A nanobody against a DUF192 domain-containing protein

A tryptophan in a surface loop marked the binding site on the target, a DUF192 domain-containing protein from the Bacteroidota/Chlorobiota group. Around it lay other aromatic side chains, a methionine, a short helix and a glutamate on a strand. The binder was a 120-residue nanobody. All structures and outcomes described here were computational estimates, and none was measured.

Target sequence: MEDPIPFRPDGTLHILQESDTLRTIAVEIADTDSSRARGLMERTELPEDAGMLFLFEQEAPQSFWMANTPLALDIIFADADRRIVSMRKYTTPYSQEQVTSGVPAQYVLEVPAGYADRIGIIEGQRLAWTRNRE

Starting nanobody: QVQLQESGGGLVQAGGSLRLSCAASGSISRFGLRGWYRQAPGKQRELVAAINSAGITNYANSVKGRFTISRDNAANTVYLQMNSLKPEDTAVYYCNVRRASRILPGDEYWGQGTQVTVSS

Folding the sequences together gives this model.
């Protein structure tokens, strides 16, 4: 039995509809090659109102898959201006299918499957975040 | 680097069985997908069977119920048990592994292939 990997609340993320805050969530931040490649692999749970934020150094088309990922996820792609430009909801755990942004994205937010529908996350909204101080 | 070595191919009568093996060198504990593909003359390479790190399997419709993919992580080996072979299963069979990464393209590795010939 492998040890569970605890959630690390690296930052606070706001999902914005125009000037209004739709929701605030805790995020673990993946900002290195290795942390982005690992993502939420082998994670069996997330806290309520939590997710993983992937920070890429450059805007580009992004491709993900559910490698070694037991959680079903909503995968939300944002461009360099932090605007949500595409998303794939209800991914299947361990799926071999490629999940692409379809357009350039620089930031990716992963949350539990169904979360986007539950709180009303849609394309055109913006993401804003701050890192927690250490 | 990962190197893959297939074995177990050959000539077999229709209705017979073969077991293909694919041994990997290097660290494969981080592979997200391991599988077998085949290519018959004049056709595109097609997926035959795949197994992911959770042990979940996927099969082409044409082989479902006849072929079984399995793995031995301690031996860094993936197997394809082929039963009830038919002449249309004749092809070169390739082992394929894909490194586990949430970000594509992940590194992908292929063996050199092993010939399976099923005579009627």
């Amino acid at each position: 039995m492998e040890d569970p990997i605890p959630f690390r609340p690296d930052g606070t993320l706001h999902i914005l509809q125009e000037s209004d805050t739709l929701r605030t969530i805790a995020v673990e931040i993946a900002d290195t090659d290795s942390s982005r490649a690992r993502g939420l692999m082998e994670r069996t749970e997330l806290p309520e109102d939590a997710g993983m934020l992937f920070l890429f150094e450059q805007e580009a088309p992004q491709s993900f898959w559910m490698a070694n990922t037991p959680l079903a996820l909503d995968i939300i792609f944002a461009d360099a201006d932090r605007r949500i430009v595409s998303m794939r909801k209800y991914t299947t755990p361990y799926s071999q299918e490629q999940v692409t942004s379809g357009v350039p994205a620089q930031y990716v937010l992963e949350v539990p499957a169904g979360y986007a529908d539950r709180i009303g996350i849609i394309e055109g909204q913006r993401l804003a975040w701050t890192r927690n101080r250490e | 680097q990962v190197q893959l070595q297939e074995s177990g191919g050959g000539l077999v009568q229709a209705g017979g069985s073969l077991r293909l093996s694919c041994a990997a060198s290097g660290s494969i504990s981080r592979f997200g997908l391991r599988g077998w593909y085949r290519q018959a003359p004049g056709k595109q390479r097609e997926l035959v069977a795949a197994i992911n790190s959770a042990g979940i399997t996927n099969y082409a419709n044409s082989v479902k119920g006849r072929f079984t993919i399995s793995r031995d992580n301690a031996a860094n080996t993936v197997y394809l048990q082929m039963n009830s072979l038919k002449p249309e299963d004749t092809a070169v069979y390739y082992c394929n592994v894909r490194r586990a990464s949430r970000i594509l393209p992940g590194d992908e590795y292929w063996g050199q292939g092993t010939q399976v010939t099923v005579s009627s």

Residues are numbered sequentially along each chain, without an antibody numbering scheme, and mutations always refer to the binder. In the starting model, the nanobody's CDR3 loop ran alongside target residues Ser63 to Trp65, while CDR1 and CDR2 reached target Asn68, Tyr94 and Gln96. Each variant was made from the running best, initially the starting nanobody, and compared with it.

(1) The first variant, p.Arg98Ala, shortened a CDR3 arginine that lay against target Trp65. The mutation was predicted to be severely damaging. No reliable binding arrangement emerged. An arginine can cover an indole ring with its aliphatic stem and flat, charged tip, and alanine was probably too short to replace that support.

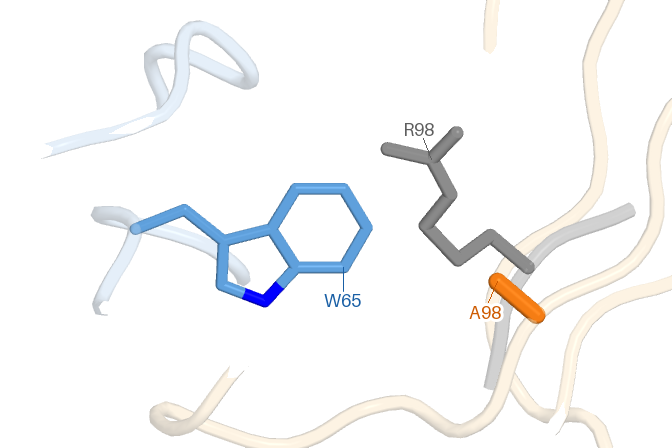
The p.Arg98Ala site with target Trp65; in close-ups, old side chains are gray, new ones orange and target residues blue. These views use one predicted model apiece and draw its polar contacts as dashes; the discussion ignores those that don't recur across predictions.

(2) The neighbouring CDR3 arginine, changed by p.Arg99Pro, had no persistent contact with the target. The modelled interaction became far weaker, and the nanobody could not be placed with confidence. Lost contacts did not explain this, but proline restricts the backbone and removes an amide hydrogen, which may have distorted the loop.

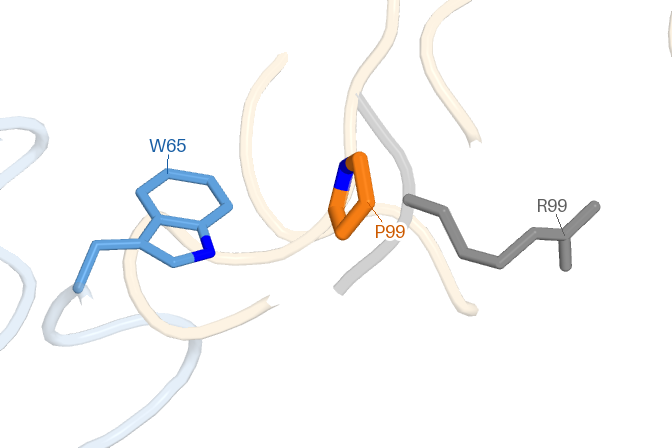
The p.Arg99Pro variant laid onto the earlier design's pose, with target Trp65.

(3) Two CDR3 positions changed in p.Ser101Thr/p.Gly106Ala. The serine made a backbone hydrogen bond to target Trp65, and the glycine had no regular partner. The pair was predicted to be advantageous and became the running best. The threonine kept the bond and also met target Ala37, while the alanine grazed Trp65. Each added methyl group may have contributed nonpolar contact, although their effects were not separated.

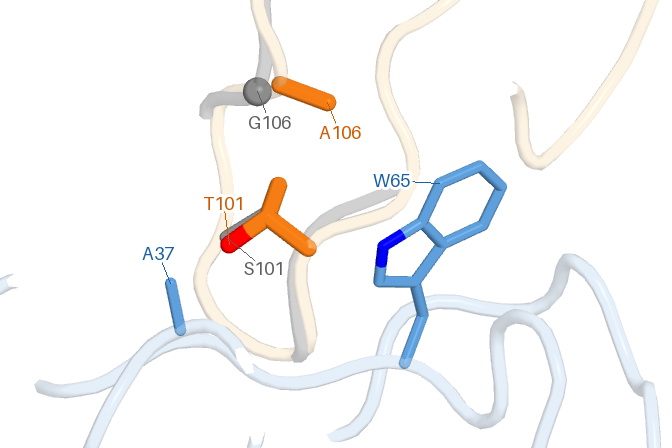
The p.Ser101Thr/p.Gly106Ala sites with target Ala37 and Trp65.

(4) In p.Ile103Leu/p.Asp107Pro, also in CDR3, the isoleucine had rested against target Arg36, Phe56 and Phe64, whereas the aspartate made no lasting contact. Predicted affinity was higher, and both mutations were carried forward. Leucine retained those partners and added target Ala37, and binder Ala106 settled more fully against target Trp65. The proline did not engage the target. A closer hydrophobic fit, a stiffer loop or both could have been responsible.

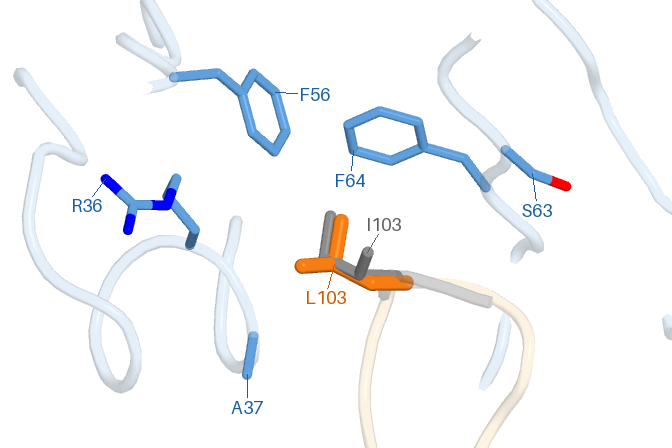
The p.Ile103Leu site with target Arg36, Ala37, Phe56, Ser63 and Phe64.

(5) The mutation p.Arg102Ser replaced a CDR3 residue with many target partners. This arginine exchanged main-chain hydrogen bonds with Ala37 and Trp65, made a further bond to the Trp65 backbone, lay against Met41 and Phe64, and formed a salt bridge with Glu110. The change was predicted to be strongly deleterious, leaving no dependable model of the complex. Serine presumably lacked both the reach and the charge for this pocket.

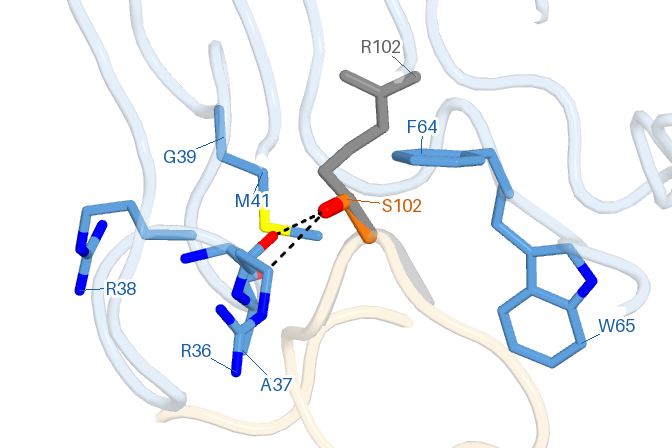
The p.Arg102Ser site with target Arg36, Ala37, Arg38, Gly39, Met41, Phe64 and Trp65.

(6) The variant p.Arg30Tyr/p.Arg102Ile changed the same pocket arginine together with one in CDR1, which at this stage formed a salt bridge with target Glu42 but lay near the like charge of target Arg38. It was far inferior by the score, and its placement was uncertain. Isoleucine could not pair with target Glu110, a plausible cause, though the tyrosine's share remained unknown.

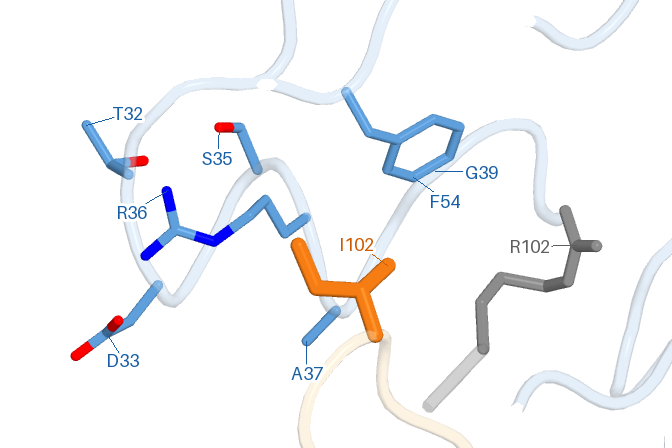
The p.Arg102Ile site, with the variant laid onto the earlier design's pose, near target Arg36, Ala37 and Gly39.

(7) With p.Ala106Trp, a large ring replaced the CDR3 alanine that touched target Trp65. Predicted affinity was lower, so the alanine stayed. The new tryptophan still met Trp65, and binder Arg102 gained contact with target Ala37. The contacts offered no clear explanation, but the extra bulk may have been awkward for the loop to accommodate.

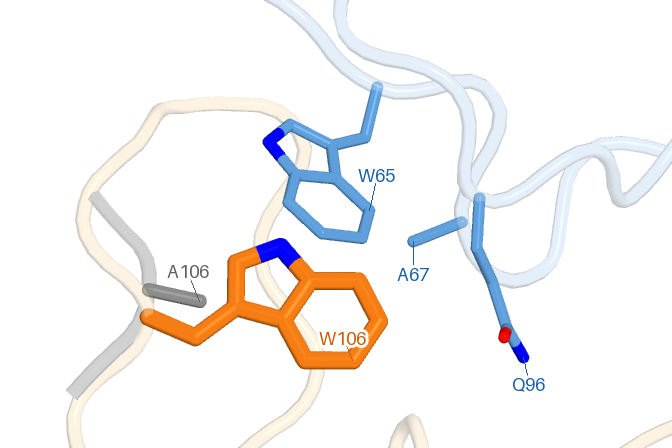
The p.Ala106Trp site with target Trp65, Ala67 and Gln96.

(8) The pair p.Phe31Leu/p.Ala100Ser altered a CDR1 phenylalanine that brushed target Asn68 and a CDR3 alanine that rested on target Met41. The modelled interaction weakened. Leucine found no stable partner, serine gave up Met41 for a hydrogen bond to Asn68, and binder Asn52 lost its bond to the backbone of target Tyr94. The new polar contact apparently did not repay these losses.

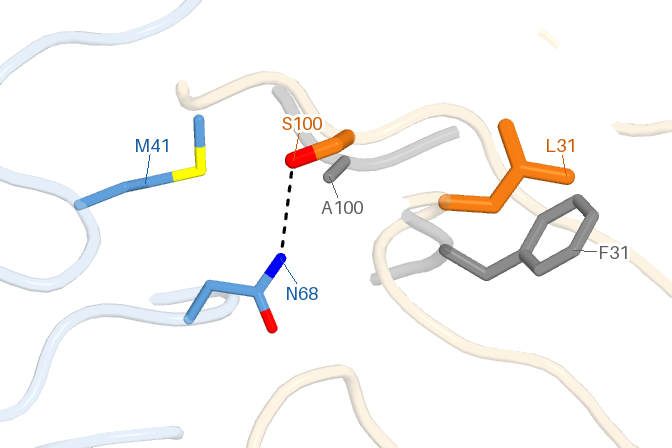
The p.Phe31Leu/p.Ala100Ser sites with target Met41 and Asn68.

(9) In p.Ala100Gly/p.Arg102Trp, both replaced residues had touched target Met41, and the arginine also held the salt bridge to target Glu110. The combination was predicted to be highly damaging and yielded no trustworthy complex. Tryptophan offered bulk without charge, while glycine removed a methyl group and may have loosened the loop. Either could have contributed.

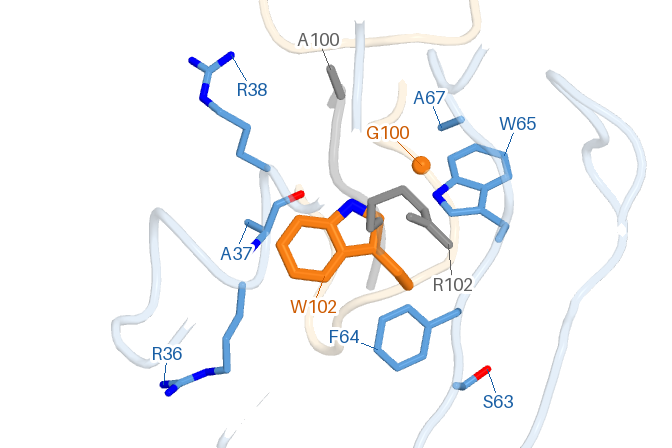
The p.Ala100Gly/p.Arg102Trp variant laid onto the earlier design's pose, with target residues including Ala37, Phe64 and Trp65.

(10) Both residues changed by p.Phe31Tyr/p.Ser53Leu faced target Asn68, the CDR1 phenylalanine touching it lightly and the CDR2 serine forming a hydrogen bond. This variant was inferior by the score. Tyrosine made no consistent contact, and leucine only skimmed target Glu42 and Asn68. Binder Arg30, Asn52 and Ala100 also lost their links to target Glu42, Tyr94 and Met41, respectively, suggesting that this side of the interface had shifted.

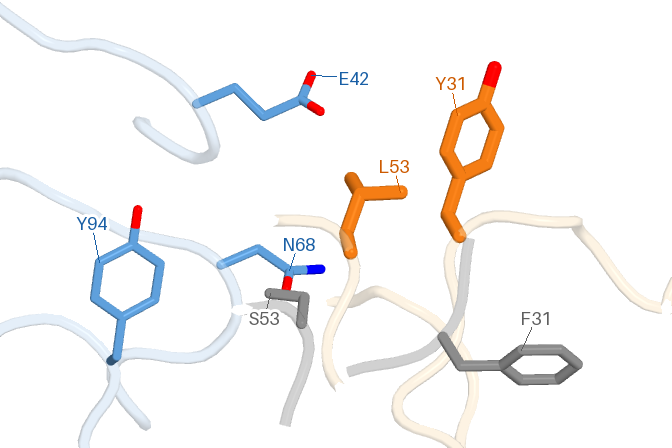
The p.Phe31Tyr/p.Ser53Leu sites with target Glu42, Asn68 and Tyr94.

(11) The mutation p.Gly55Asp added a negative charge at a CDR2 position with no sustained target contact. It was predicted to be beneficial and joined the running best. The aspartate likewise stayed clear of the target, so contacts did not account for the gain. An indirect effect on loop shape or overall charge was possible.

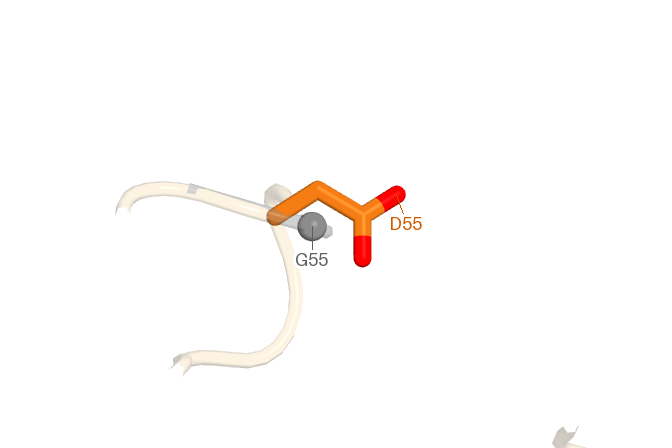
The p.Gly55Asp site, with no target residue close enough to be drawn.

(12) In and beside CDR2, p.Ala54Ser/p.Asn58Gly replaced an alanine lying against target Tyr94 and an asparagine in marginal contact with target Gln96. Predicted affinity was much lower. Serine kept the Tyr94 contact and added a hydrogen bond, and binder Ile56 also reached that ring. However, glycine had no partner, binder Leu33 left target Trp65, and binder Asn52 lost its bond to the Tyr94 backbone. The local gains seemed to come at the expense of the wider fit.

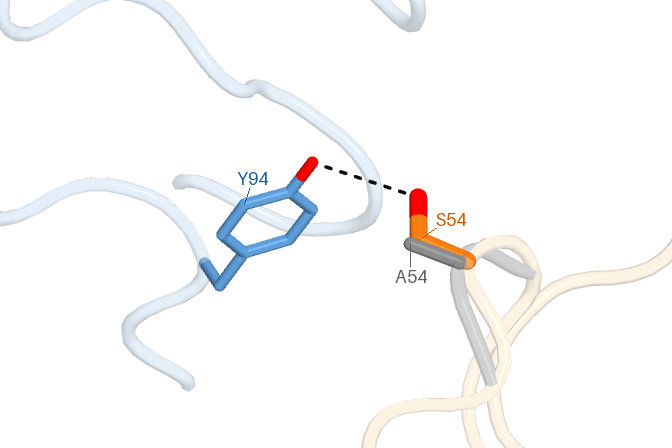
The p.Ala54Ser site with target Tyr94, with the old binder laid onto the new pose.

(13) The CDR1 variant p.Gly32Tyr/p.Leu33His changed a glycine that lightly touched target Trp65, Ala67 and Asn68, and a leucine that sat against target Trp65 and Gln96. The modelled interaction grew much weaker. Tyrosine reached Trp65, but histidine held neither of the leucine's contacts. Binder Asn52 lost its bond to target Tyr94, and binder Arg30 approached the like-charged target Arg38. Crowding by the tyrosine or loss of the hydrophobic leucine may have displaced the loop.

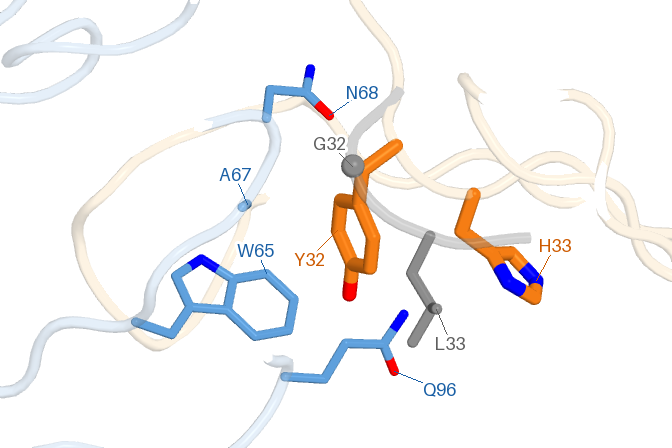
The p.Gly32Tyr/p.Leu33His sites with target Trp65, Ala67, Asn68 and Gln96.

(14) The mutation p.Leu104Gly removed a CDR3 side chain nestled among target Ser63, Phe64, Trp65 and Gln98, at a position that also formed a main-chain hydrogen bond with Ser63. It was predicted to be deleterious. The bond survived, but the packing disappeared and binder Arg30 drew near target Arg38. The leucine therefore seemed to supply useful nonpolar surface beyond the backbone pairing.

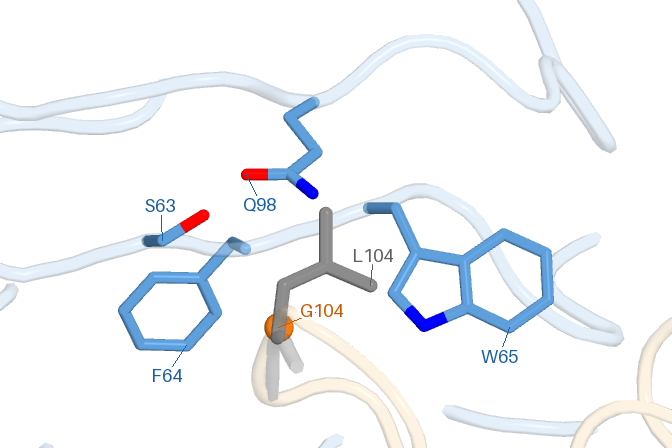
The p.Leu104Gly site with target Ser63, Phe64, Trp65 and Gln98.

(15) In p.Arg30His/p.Thr101Leu, the CDR1 arginine had no stable contact in the running best, while the CDR3 threonine touched target Ala37 and made a backbone bond to target Trp65. Predicted affinity fell. Leucine preserved both interactions and histidine made none, so the contacts left the decline unexplained. Leucine may have been too large here, or the lost charge may have mattered.

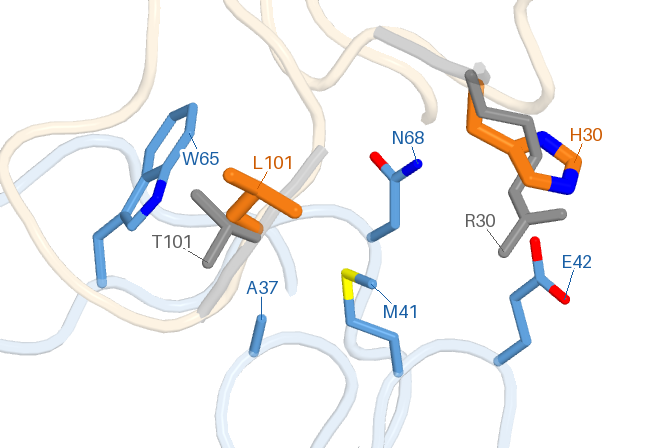
The p.Arg30His/p.Thr101Leu sites with target Ala37, Met41, Glu42, Trp65 and Asn68.

(16) Two rings entered CDR2 with p.Asn52Tyr/p.Ala54Tyr, replacing the asparagine bonded to the backbone of target Tyr94 and the alanine against that residue. The variant was markedly inferior by the score. Binder Tyr52 lay against target Tyr94 and hydrogen-bonded to Gln96, while binder Tyr54 met target Glu42, Thr44 and Pro70 and bonded to the Glu42 backbone. Binder Ser53 and Ile56 gained contacts too. The added bulk probably forced a different arrangement, less favorable despite its new contacts.

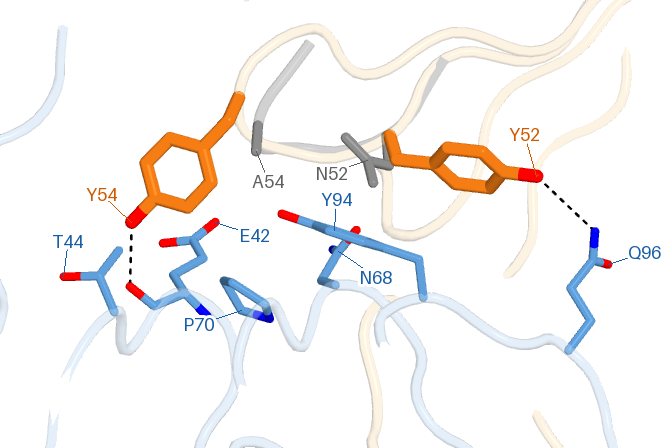
The p.Asn52Tyr/p.Ala54Tyr sites with target Glu42, Tyr94, Gln96 and neighbours, with the old binder laid onto the new pose.

(17) The variant p.Phe31Tyr/p.Arg102Phe changed the CDR1 residue that brushed target Asn68 and the CDR3 arginine paired with target Glu110. It was predicted to be severely damaging, and no convincing complex was obtained. Like the serine, isoleucine and tryptophan tried at position 102, phenylalanine lacked a positive charge and a long polar tip. This was the likeliest cause, although the tyrosine may have added to it.

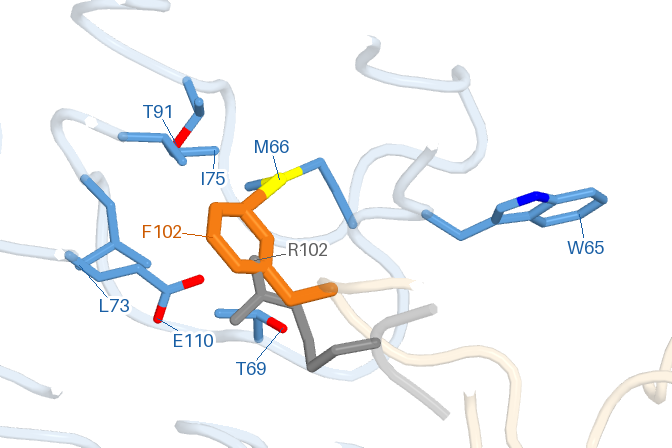
The p.Arg102Phe site with target residues including Trp65, Met66, Leu73, Ile75 and Glu110.

(18) The mutation p.Phe31Lys put a positive charge in place of the CDR1 ring that grazed target Asn68. The modelled interaction became weaker. Lysine formed a salt bridge with target Glu42 and a backbone bond to Asn68, and binder Ile56 reached target Tyr94. Yet binder Asn52 lost its bond to the Tyr94 backbone, as in variants 8 and 10, hinting that the phenylalanine helped position the neighbouring loop.

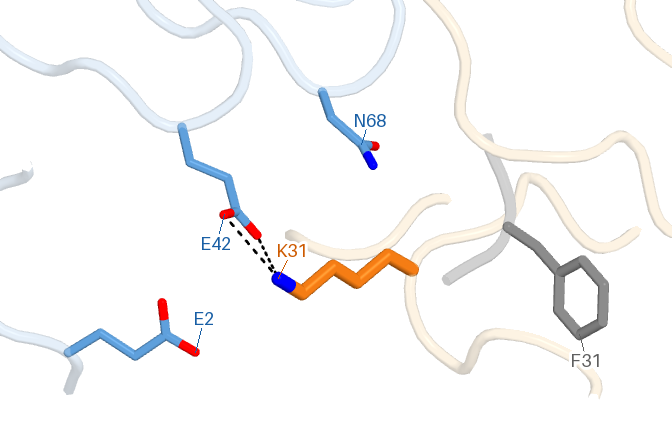
The p.Phe31Lys site with target Glu2, Glu42 and Asn68.

The best design overall was variant 11, carrying p.Gly55Asp/p.Ser101Thr/p.Ile103Leu/p.Gly106Ala/p.Asp107Pro. Its predicted affinity was far higher than that of the starting nanobody, and its interface was modelled with moderate confidence.

Final nanobody: QVQLQESGGGLVQAGGSLRLSCAASGSISRFGLRGWYRQAPGKQRELVAAINSADITNYANSVKGRFTISRDNAANTVYLQMNSLKPEDTAVYYCNVRRATRLLPAPEYWGQGTQVTVSS

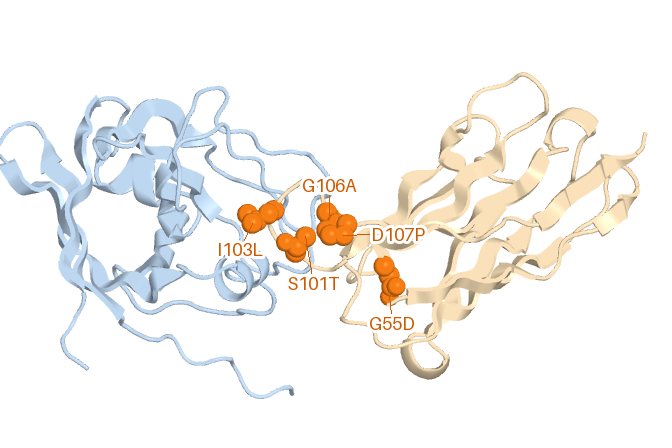
The final complex, with the target pale blue, the binder pale orange and side chains that differ from the start as orange spheres.

The predictions favored a CDR3 that paired with the target backbone at Ala37, Ser63 and Trp65 and placed Arg102 between target Met41 and Phe64 to reach Glu110. They also favored covering target Trp65 with binder Arg98, Leu104 and a small Ala106. Support from paired mutations was less direct, but pointed to hydrophobic leucines at binder positions 33 and 103, and compact alanine and threonine at 100 and 101. In CDR2, the preferred designs kept Asn52, Ser53 and Ala54, small residues suited to target Tyr94 and Asn68, and included Asp55 outside the interface.

The models disfavored trimming Arg98 or Leu104, replacing Arg102 or Phe31, placing proline at 99, and adding large rings at 106 or at 52 and 54 together. New hydrogen bonds and salt bridges at the edge of the site did not raise predicted affinity when established contacts were lost with them.